Side-chain substitutions in a minibinder for a Eubacteriales DNA-binding protein

The target was a DNA-binding protein from Eubacteriales, possibly a single domain of it: MQRIRTIDKAYDELKAKDPETAISRHLVRQMVKQGVVPSLPSGNKRLVDVDVLEERIRKIVTGGTIE

The starting design was a 94-residue minibinder: DDDDDDEDEAQNVLTQFLIALLKLHDKLEYLRKNGKDKKLFRELRRLIKKYAKQFRKLRKKAKNSKRARRFYRAMKRFFRRLKRALERFKKKMQ

Predicted structure:
């Protein structure tokens, strides 16, 4: 099943998995705000698929996976 | 912790640059799939040249913390792969 979370909760899950992460809450918000990670509006908040968010972050950490 | 103001400014600048790189990655994937869009290729080449200049300036900001240095190294690796992908595609278009 999809792991659907608010932006803040999605970040909290990332941080819990990797306390040494270079990823900031601001980055996650900007990724969602600028359409890099798909999201659903929910009132004043946006919901994201945490698995999709993690995959985008993995591309950053591993230096890209275009090929 | 004691460089919060510098960390916030540096993170904001690095964040915007990373977002630009992720958008560039998506455009390169589109170009790879569609193969013939010379307008998009020229746009991406222009952006990569612009981002290379900006990325050099960001190195100074990234020296201020371990977190920023790790972030910068990951972005450098990502950017290098994007440049290589575009050069490979350039050969394909010739």

All structures and outcomes here came from computational prediction, and none has been tested experimentally.

The first candidate carried Ala74→Phe in the binder's third helix and ranked about level with the starting design, which remained the baseline. The alanine had only grazed the target's Ile60 and Val61. An aromatic ring could in principle reach further toward those greasy side chains, but the prediction gave no reliable placement of the binder to show whether it did.

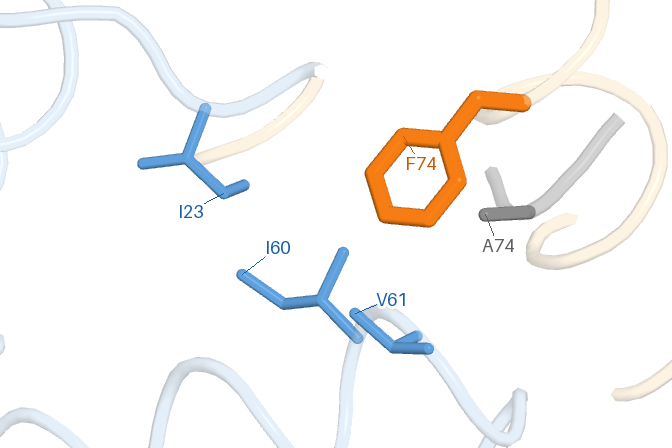
Ala74→Phe near target Ile23, Ile60 and Val61, with the old side chain in gray, the new one in orange and target residues in blue. Dashes in these pictures mark polar contacts in a single prediction; the text goes by what most predictions agree on, which may be fewer bonds.

Leu22→Val together with Phe78→Ser was computed to be unfavorable. The binder's Leu22, in the first helix, had rested against target Met31, Val36 and Ile60, while Phe78, in the third, covered target Gly63 and Gly64. The new complex was too uncertain to read. Both substitutions removed hydrophobic bulk, and either could have been responsible.

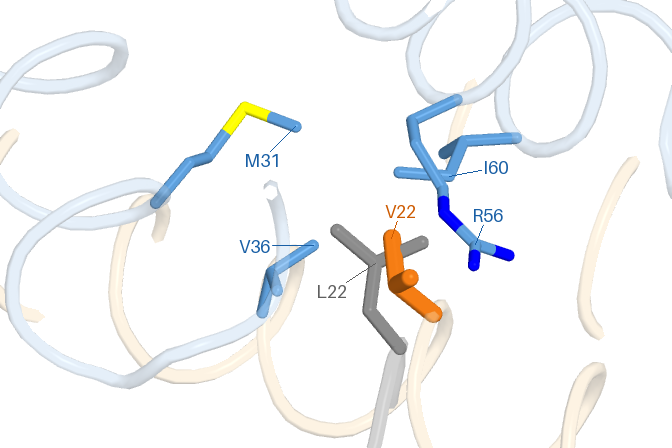
Leu22→Val beside target Met31, Val36, Arg56 and Ile60.

With Arg67→Phe, the design was expected to be a weaker binder. This third-helix arginine had leaned on Ala22 in a target loop. A stiff ring may be a poor stand-in for a long, flexible, charged chain there, although no dependable structure emerged to support that reading.

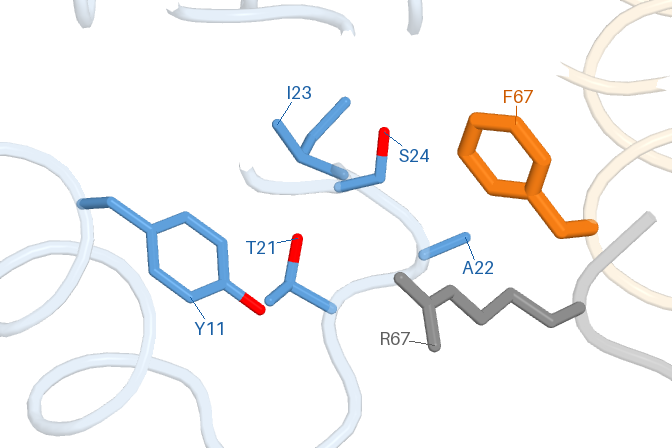
Arg67→Phe near target Tyr11, Thr21, Ala22, Ile23 and Ser24.

The next candidate combined Ile19→Thr with Arg67→Leu and ranked worse. The binder's Ile19 had been nestled among target Leu27, Gln30, Met31, Gln34 and Val36, and threonine would bring a shorter, more polar side chain to that largely nonpolar surface. Arg67 was replaced too, however, and the binder's position was unresolved, so the cost could not be divided.

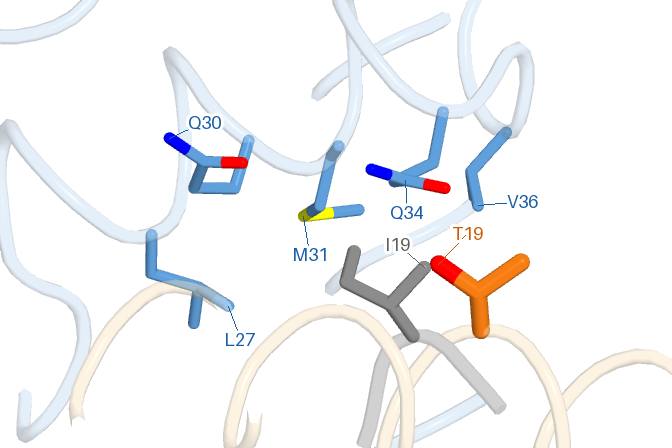
Ile19→Thr among target Leu27, Gln30, Met31, Gln34 and Val36.

The calculation disfavored Ile19→Gly paired with Leu82→Ala. Glycine removed the binder's side chain at position 19 altogether and also tends to loosen a helix. Leu82, in the third helix, had only brushed target Ile66, though it may have supported the binder's own fold. No trustworthy complex was available to separate these possibilities.

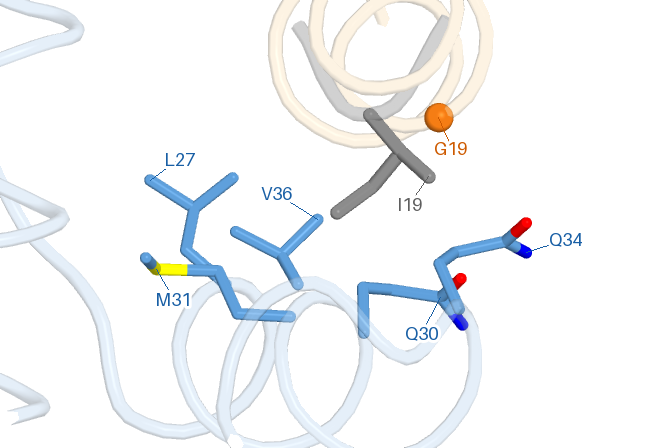
Ile19→Gly with target Leu27, Gln30, Met31, Gln34 and Val36.

Phe71→Ile, in the third helix, was computed to be favorable and became the baseline. The phenylalanine had contacted target Leu27, whereas the isoleucine settled against target Ala22. Further along the helix, the binder's Arg88 gained a hydrogen bond to the backbone of target Ile66. That distant change suggested that the smaller side chain let the helix sit a little differently.

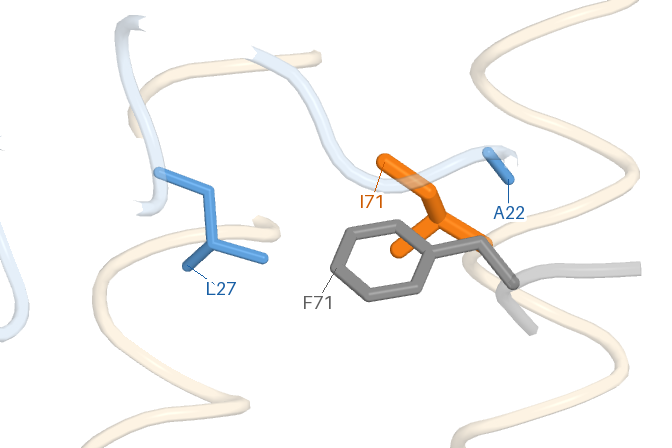
Phe71→Ile near target Ala22 and Leu27.

Making Thr15→Ser and Arg67→Gln on this new baseline gave a candidate that ranked worse. The binder's Thr15, in the first helix, had fitted against target His26, Leu27 and Gln30, while Arg67 now only skimmed target Ala22, Ile23 and Ser24. The pair gave up a methyl group and a positive charge, but the uncertain structure did not reveal which mattered.

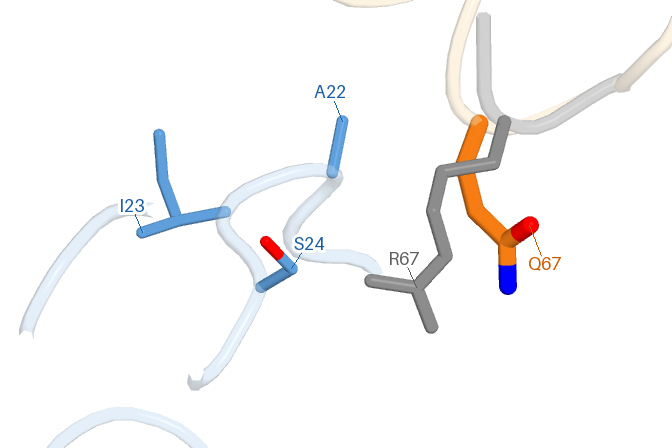
Arg67→Gln, overlaid on the earlier design's pose, near target Ala22, Ile23 and Ser24.

Ala74→Phe returned, this time with Ile71 in place, and was disfavored. The alanine had made only glancing contact with target Ile60, and the variant could not be placed with confidence. Positions 71 and 74 lie about a helical turn apart, so the ring may have been awkward to accommodate beside the branched isoleucine.

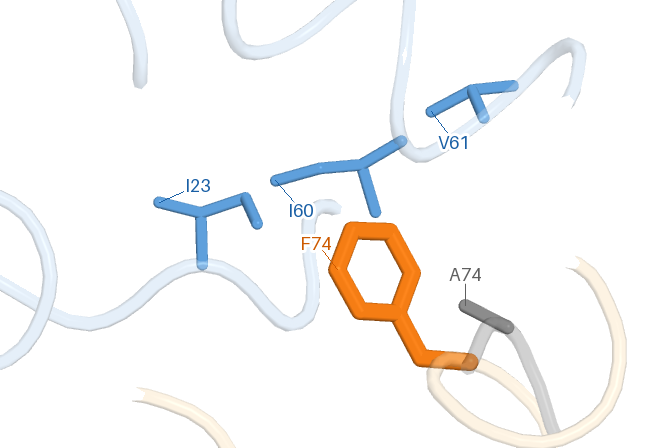
Ala74→Phe, superimposed on the earlier design's pose, near target Ile23, Ile60 and Val61.

A candidate with Lys23→Leu and Arg70→His was expected to be a much weaker binder. The binder's Lys23, in the first helix, had lain against target Val36, and Arg70, in the third, had donated a hydrogen bond to the backbone of target Glu20. Histidine is shorter and mostly uncharged, so it might not reach that loop. Still, the pose was unreliable, and the loss of the lysine could have mattered as much.

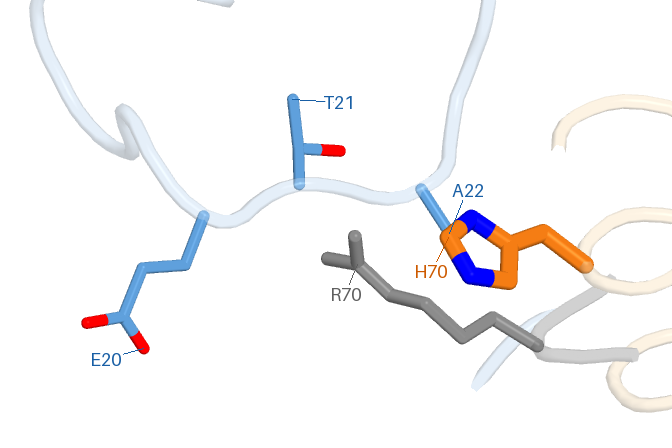
Arg70→His beside target Glu20, Thr21 and Ala22.

On its own, Arg67→Gln ranked worse, showing that it carried a cost even with the binder's Thr15 intact. The arginine's faint contacts with target Ala22, Ile23 and Ser24 did not explain this, and the variant yielded no credible complex.

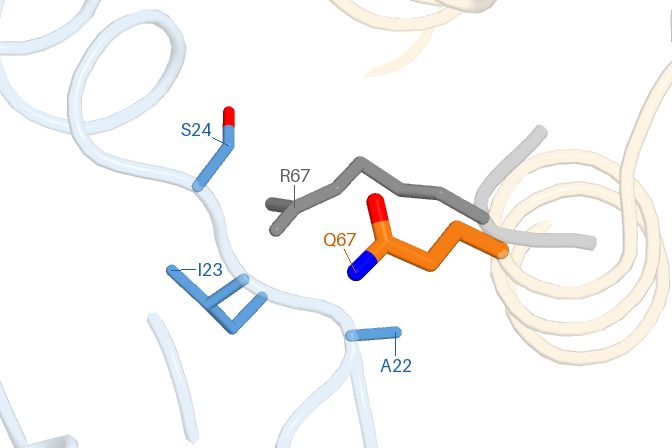
Arg67→Gln next to target Ala22, Ile23 and Ser24.

Arg67→Ala was also computed to be unfavorable, again without a well-defined pose. Aromatic, polar and small replacements had now each fared worse than arginine near the target's Ala22 loop. All lacked its charge and reach, so one of those properties may have counted for more than the sparse contacts implied.

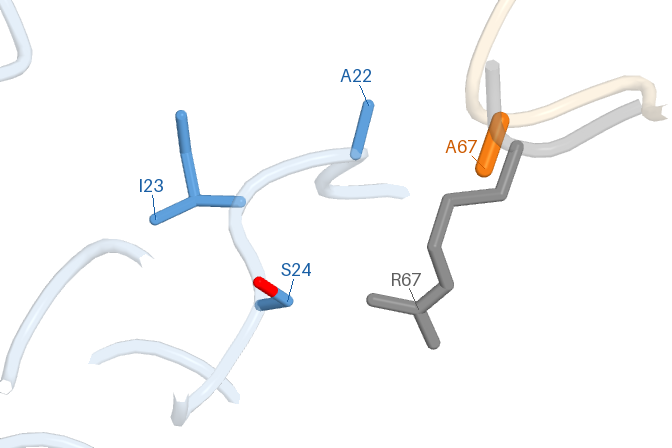
Arg67→Ala, laid over the earlier design's pose, near target Ala22, Ile23 and Ser24.

The combination of Leu22→Met and Phe78→His was expected to be a weaker binder. Methionine kept the leucine's contacts with target Val36 and Ile60 and added target Met31. Histidine stayed on target Gly63 but lost the phenylalanine's contact with target Ile60. Elsewhere, the binder's His25 came away from target Lys59, and its Arg88 from target Glu67. The more polar ring was a plausible cause, though it was never tried alone.

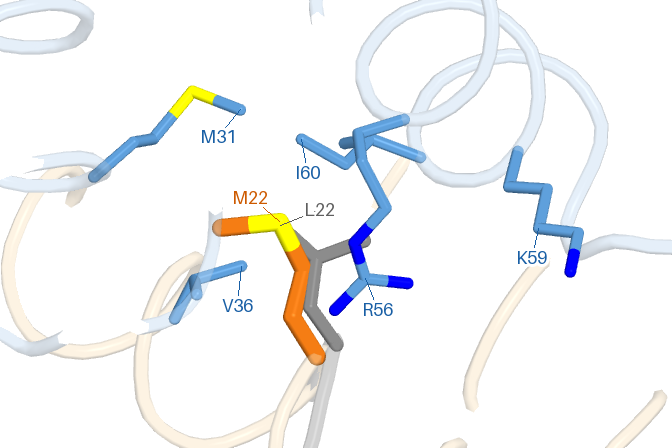
Leu22→Met among target Met31, Val36, Arg56, Lys59 and Ile60.

Ile71→Leu with Ala74→Phe ranked better, and both substitutions entered the baseline. Leucine made only light contact with target Ala22 and Ile23, less than the isoleucine had with Ala22, while Phe74 pressed onto target Ile60 and Val61. The binder also gained hydrogen bonds from Gln16 to target Gln30 and from Arg77 to the backbone of target Val61, and its Leu28 met target Ile66. Phe74 had been neutral beside Phe71 and unfavorable beside Ile71, so leucine may have left it room to cover the hydrophobic patch. Leu71 was not tested separately, so the credit belonged to the pair.

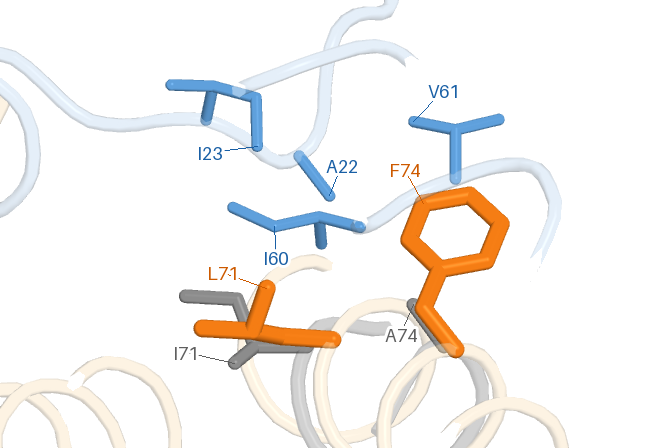
Ala74→Phe and Ile71→Leu with target Ala22, Ile23, Ile60 and Val61.

Thr15→Ser, now made alone, was disfavored by the calculation. Threonine had touched target His26, Leu27 and Gln30, but serine kept only Leu27. The binder's Gln11 picked up a hydrogen bond to the backbone of target Ala22 and a contact with target Ser24, evidently without making up the difference. Threonine's methyl group probably filled useful space against this target helix.

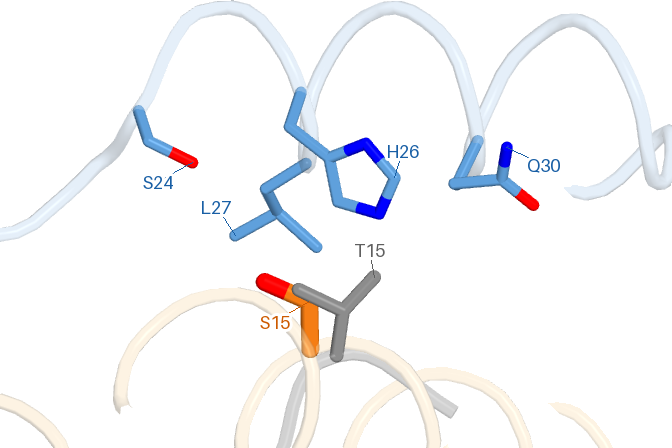
Thr15→Ser beside target Ser24, His26, Leu27 and Gln30.

The calculation favored Arg70→Lys, and it was carried forward. Like arginine, lysine hydrogen-bonded to the backbone of target Glu20 and lay against target Ala22. It preserved a positive charge on a flexible chain, a natural partner for a backbone carbonyl, but the unchanged contacts did not explain its advantage.

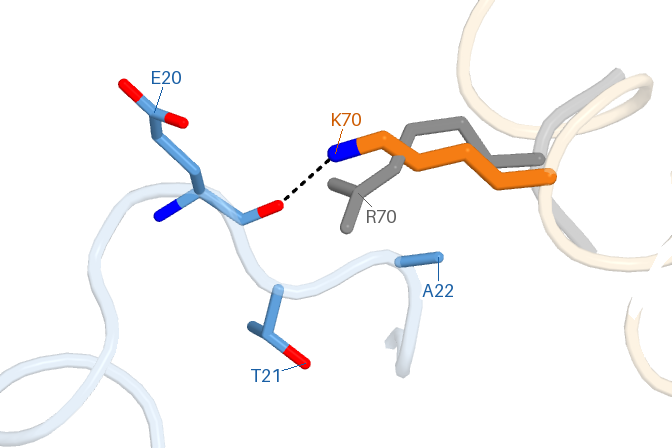
Arg70→Lys near target Glu20, Thr21 and Ala22.

Leu22→Ala combined with Phe74→Tyr ranked far worse. The binder's alanine retained target Val36 and made a backbone hydrogen bond to target Arg56, but lost target Met31 and Ile60. Tyrosine kept target Val61 and reached target Ala22, while also leaving Ile60. The binder's Lys66 gained a salt bridge to target Glu20, but its Asn12 lost a hydrogen bond to target His26 and its His25 lost contact with target Lys59. Uncovering Ile60 from two sides was a likely cause, though the substitutions could not be judged individually.

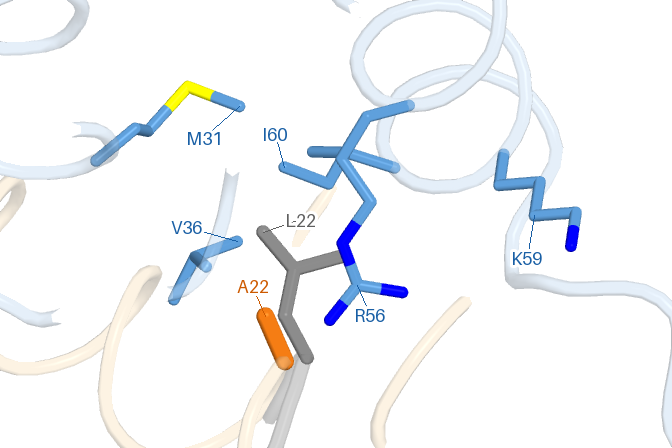
Leu22→Ala with target Met31, Val36, Arg56, Lys59 and Ile60.

With Leu18→Ala and Lys92→Met, the candidate was expected to be a stronger binder and became the baseline. The binder's Leu18, in the first helix, had sat against target Ile60, while alanine only grazed that residue and target Leu27. Near the end of the third helix, Lys92 had scarcely reached target Glu67, and methionine made no consistent contact. The new contacts arose elsewhere: binder Leu22 with target Arg56, Phe74 with target Ala22, and Phe78 with target Lys59. Binder Leu71 lost its contact with target Ala22. Less bulk at position 18 may have let the neighbors settle closer, but neither substitution was isolated.

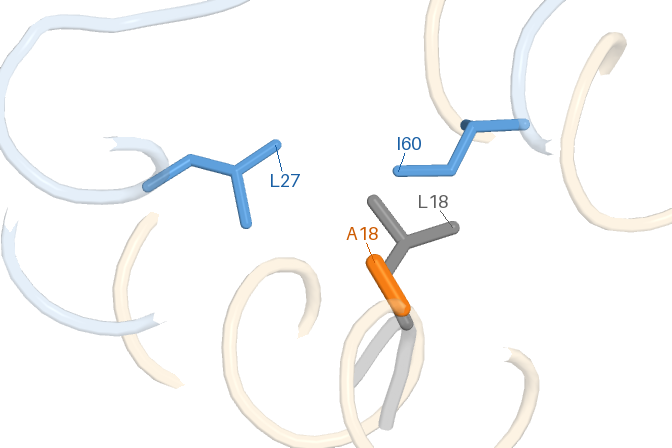
Leu18→Ala near target Leu27 and Ile60.

That candidate was the best overall, ranking far better than the start and giving a confidently predicted interface. It differed from the start by Leu18→Ala, Arg70→Lys, Phe71→Leu, Ala74→Phe and Lys92→Met: DDDDDDEDEAQNVLTQFAIALLKLHDKLEYLRKNGKDKKLFRELRRLIKKYAKQFRKLRKKAKNSKRARKLYRFMKRFFRRLKRALERFKKMMQ

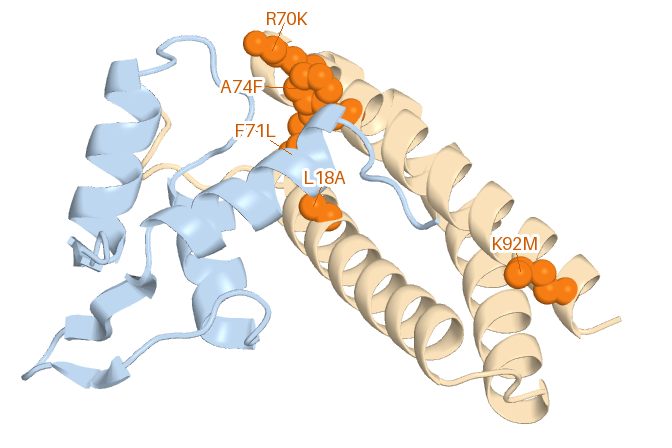
The whole final complex, with the target in pale blue, the binder in pale orange and side chains that differ from the start as orange spheres.

For this target, the predictions favored a hydrophobic center supplied by the binder's first and third helices. Binder Thr15 and Ile19 covered the target helix around Leu27 and Gln30, while binder Leu22, Phe74 and Phe78 converged on target Ile60. Position 15 did better with threonine than serine, positions 19 and 22 with sizable aliphatic side chains, and positions 74 and 78 with nonpolar rings, although the evidence at 19, 22 and 78 came from paired substitutions. More bulk was not always preferred: Phe74 was favored only alongside Leu71, and the best design had alanine at 18.

Around that center, the modelled interface relied on polar side chains. Binder Asn12 and Gln16 hydrogen-bonded to target His26 and Gln34, binder Asp5 and Asp26 paired with target Arg25 and Arg56, and binder Lys70, Arg81 and Arg88 reached the target backbone at Glu20, Gly64 and Ile66. The predictions favored keeping long, positive side chains at binder positions 67 and 70, even though Arg67 ended up near the like-charged target Lys15. They argued against replacing that arginine with a neutral residue, trimming Thr15, or making paired changes that shrank the central hydrophobic side chains or made them more polar.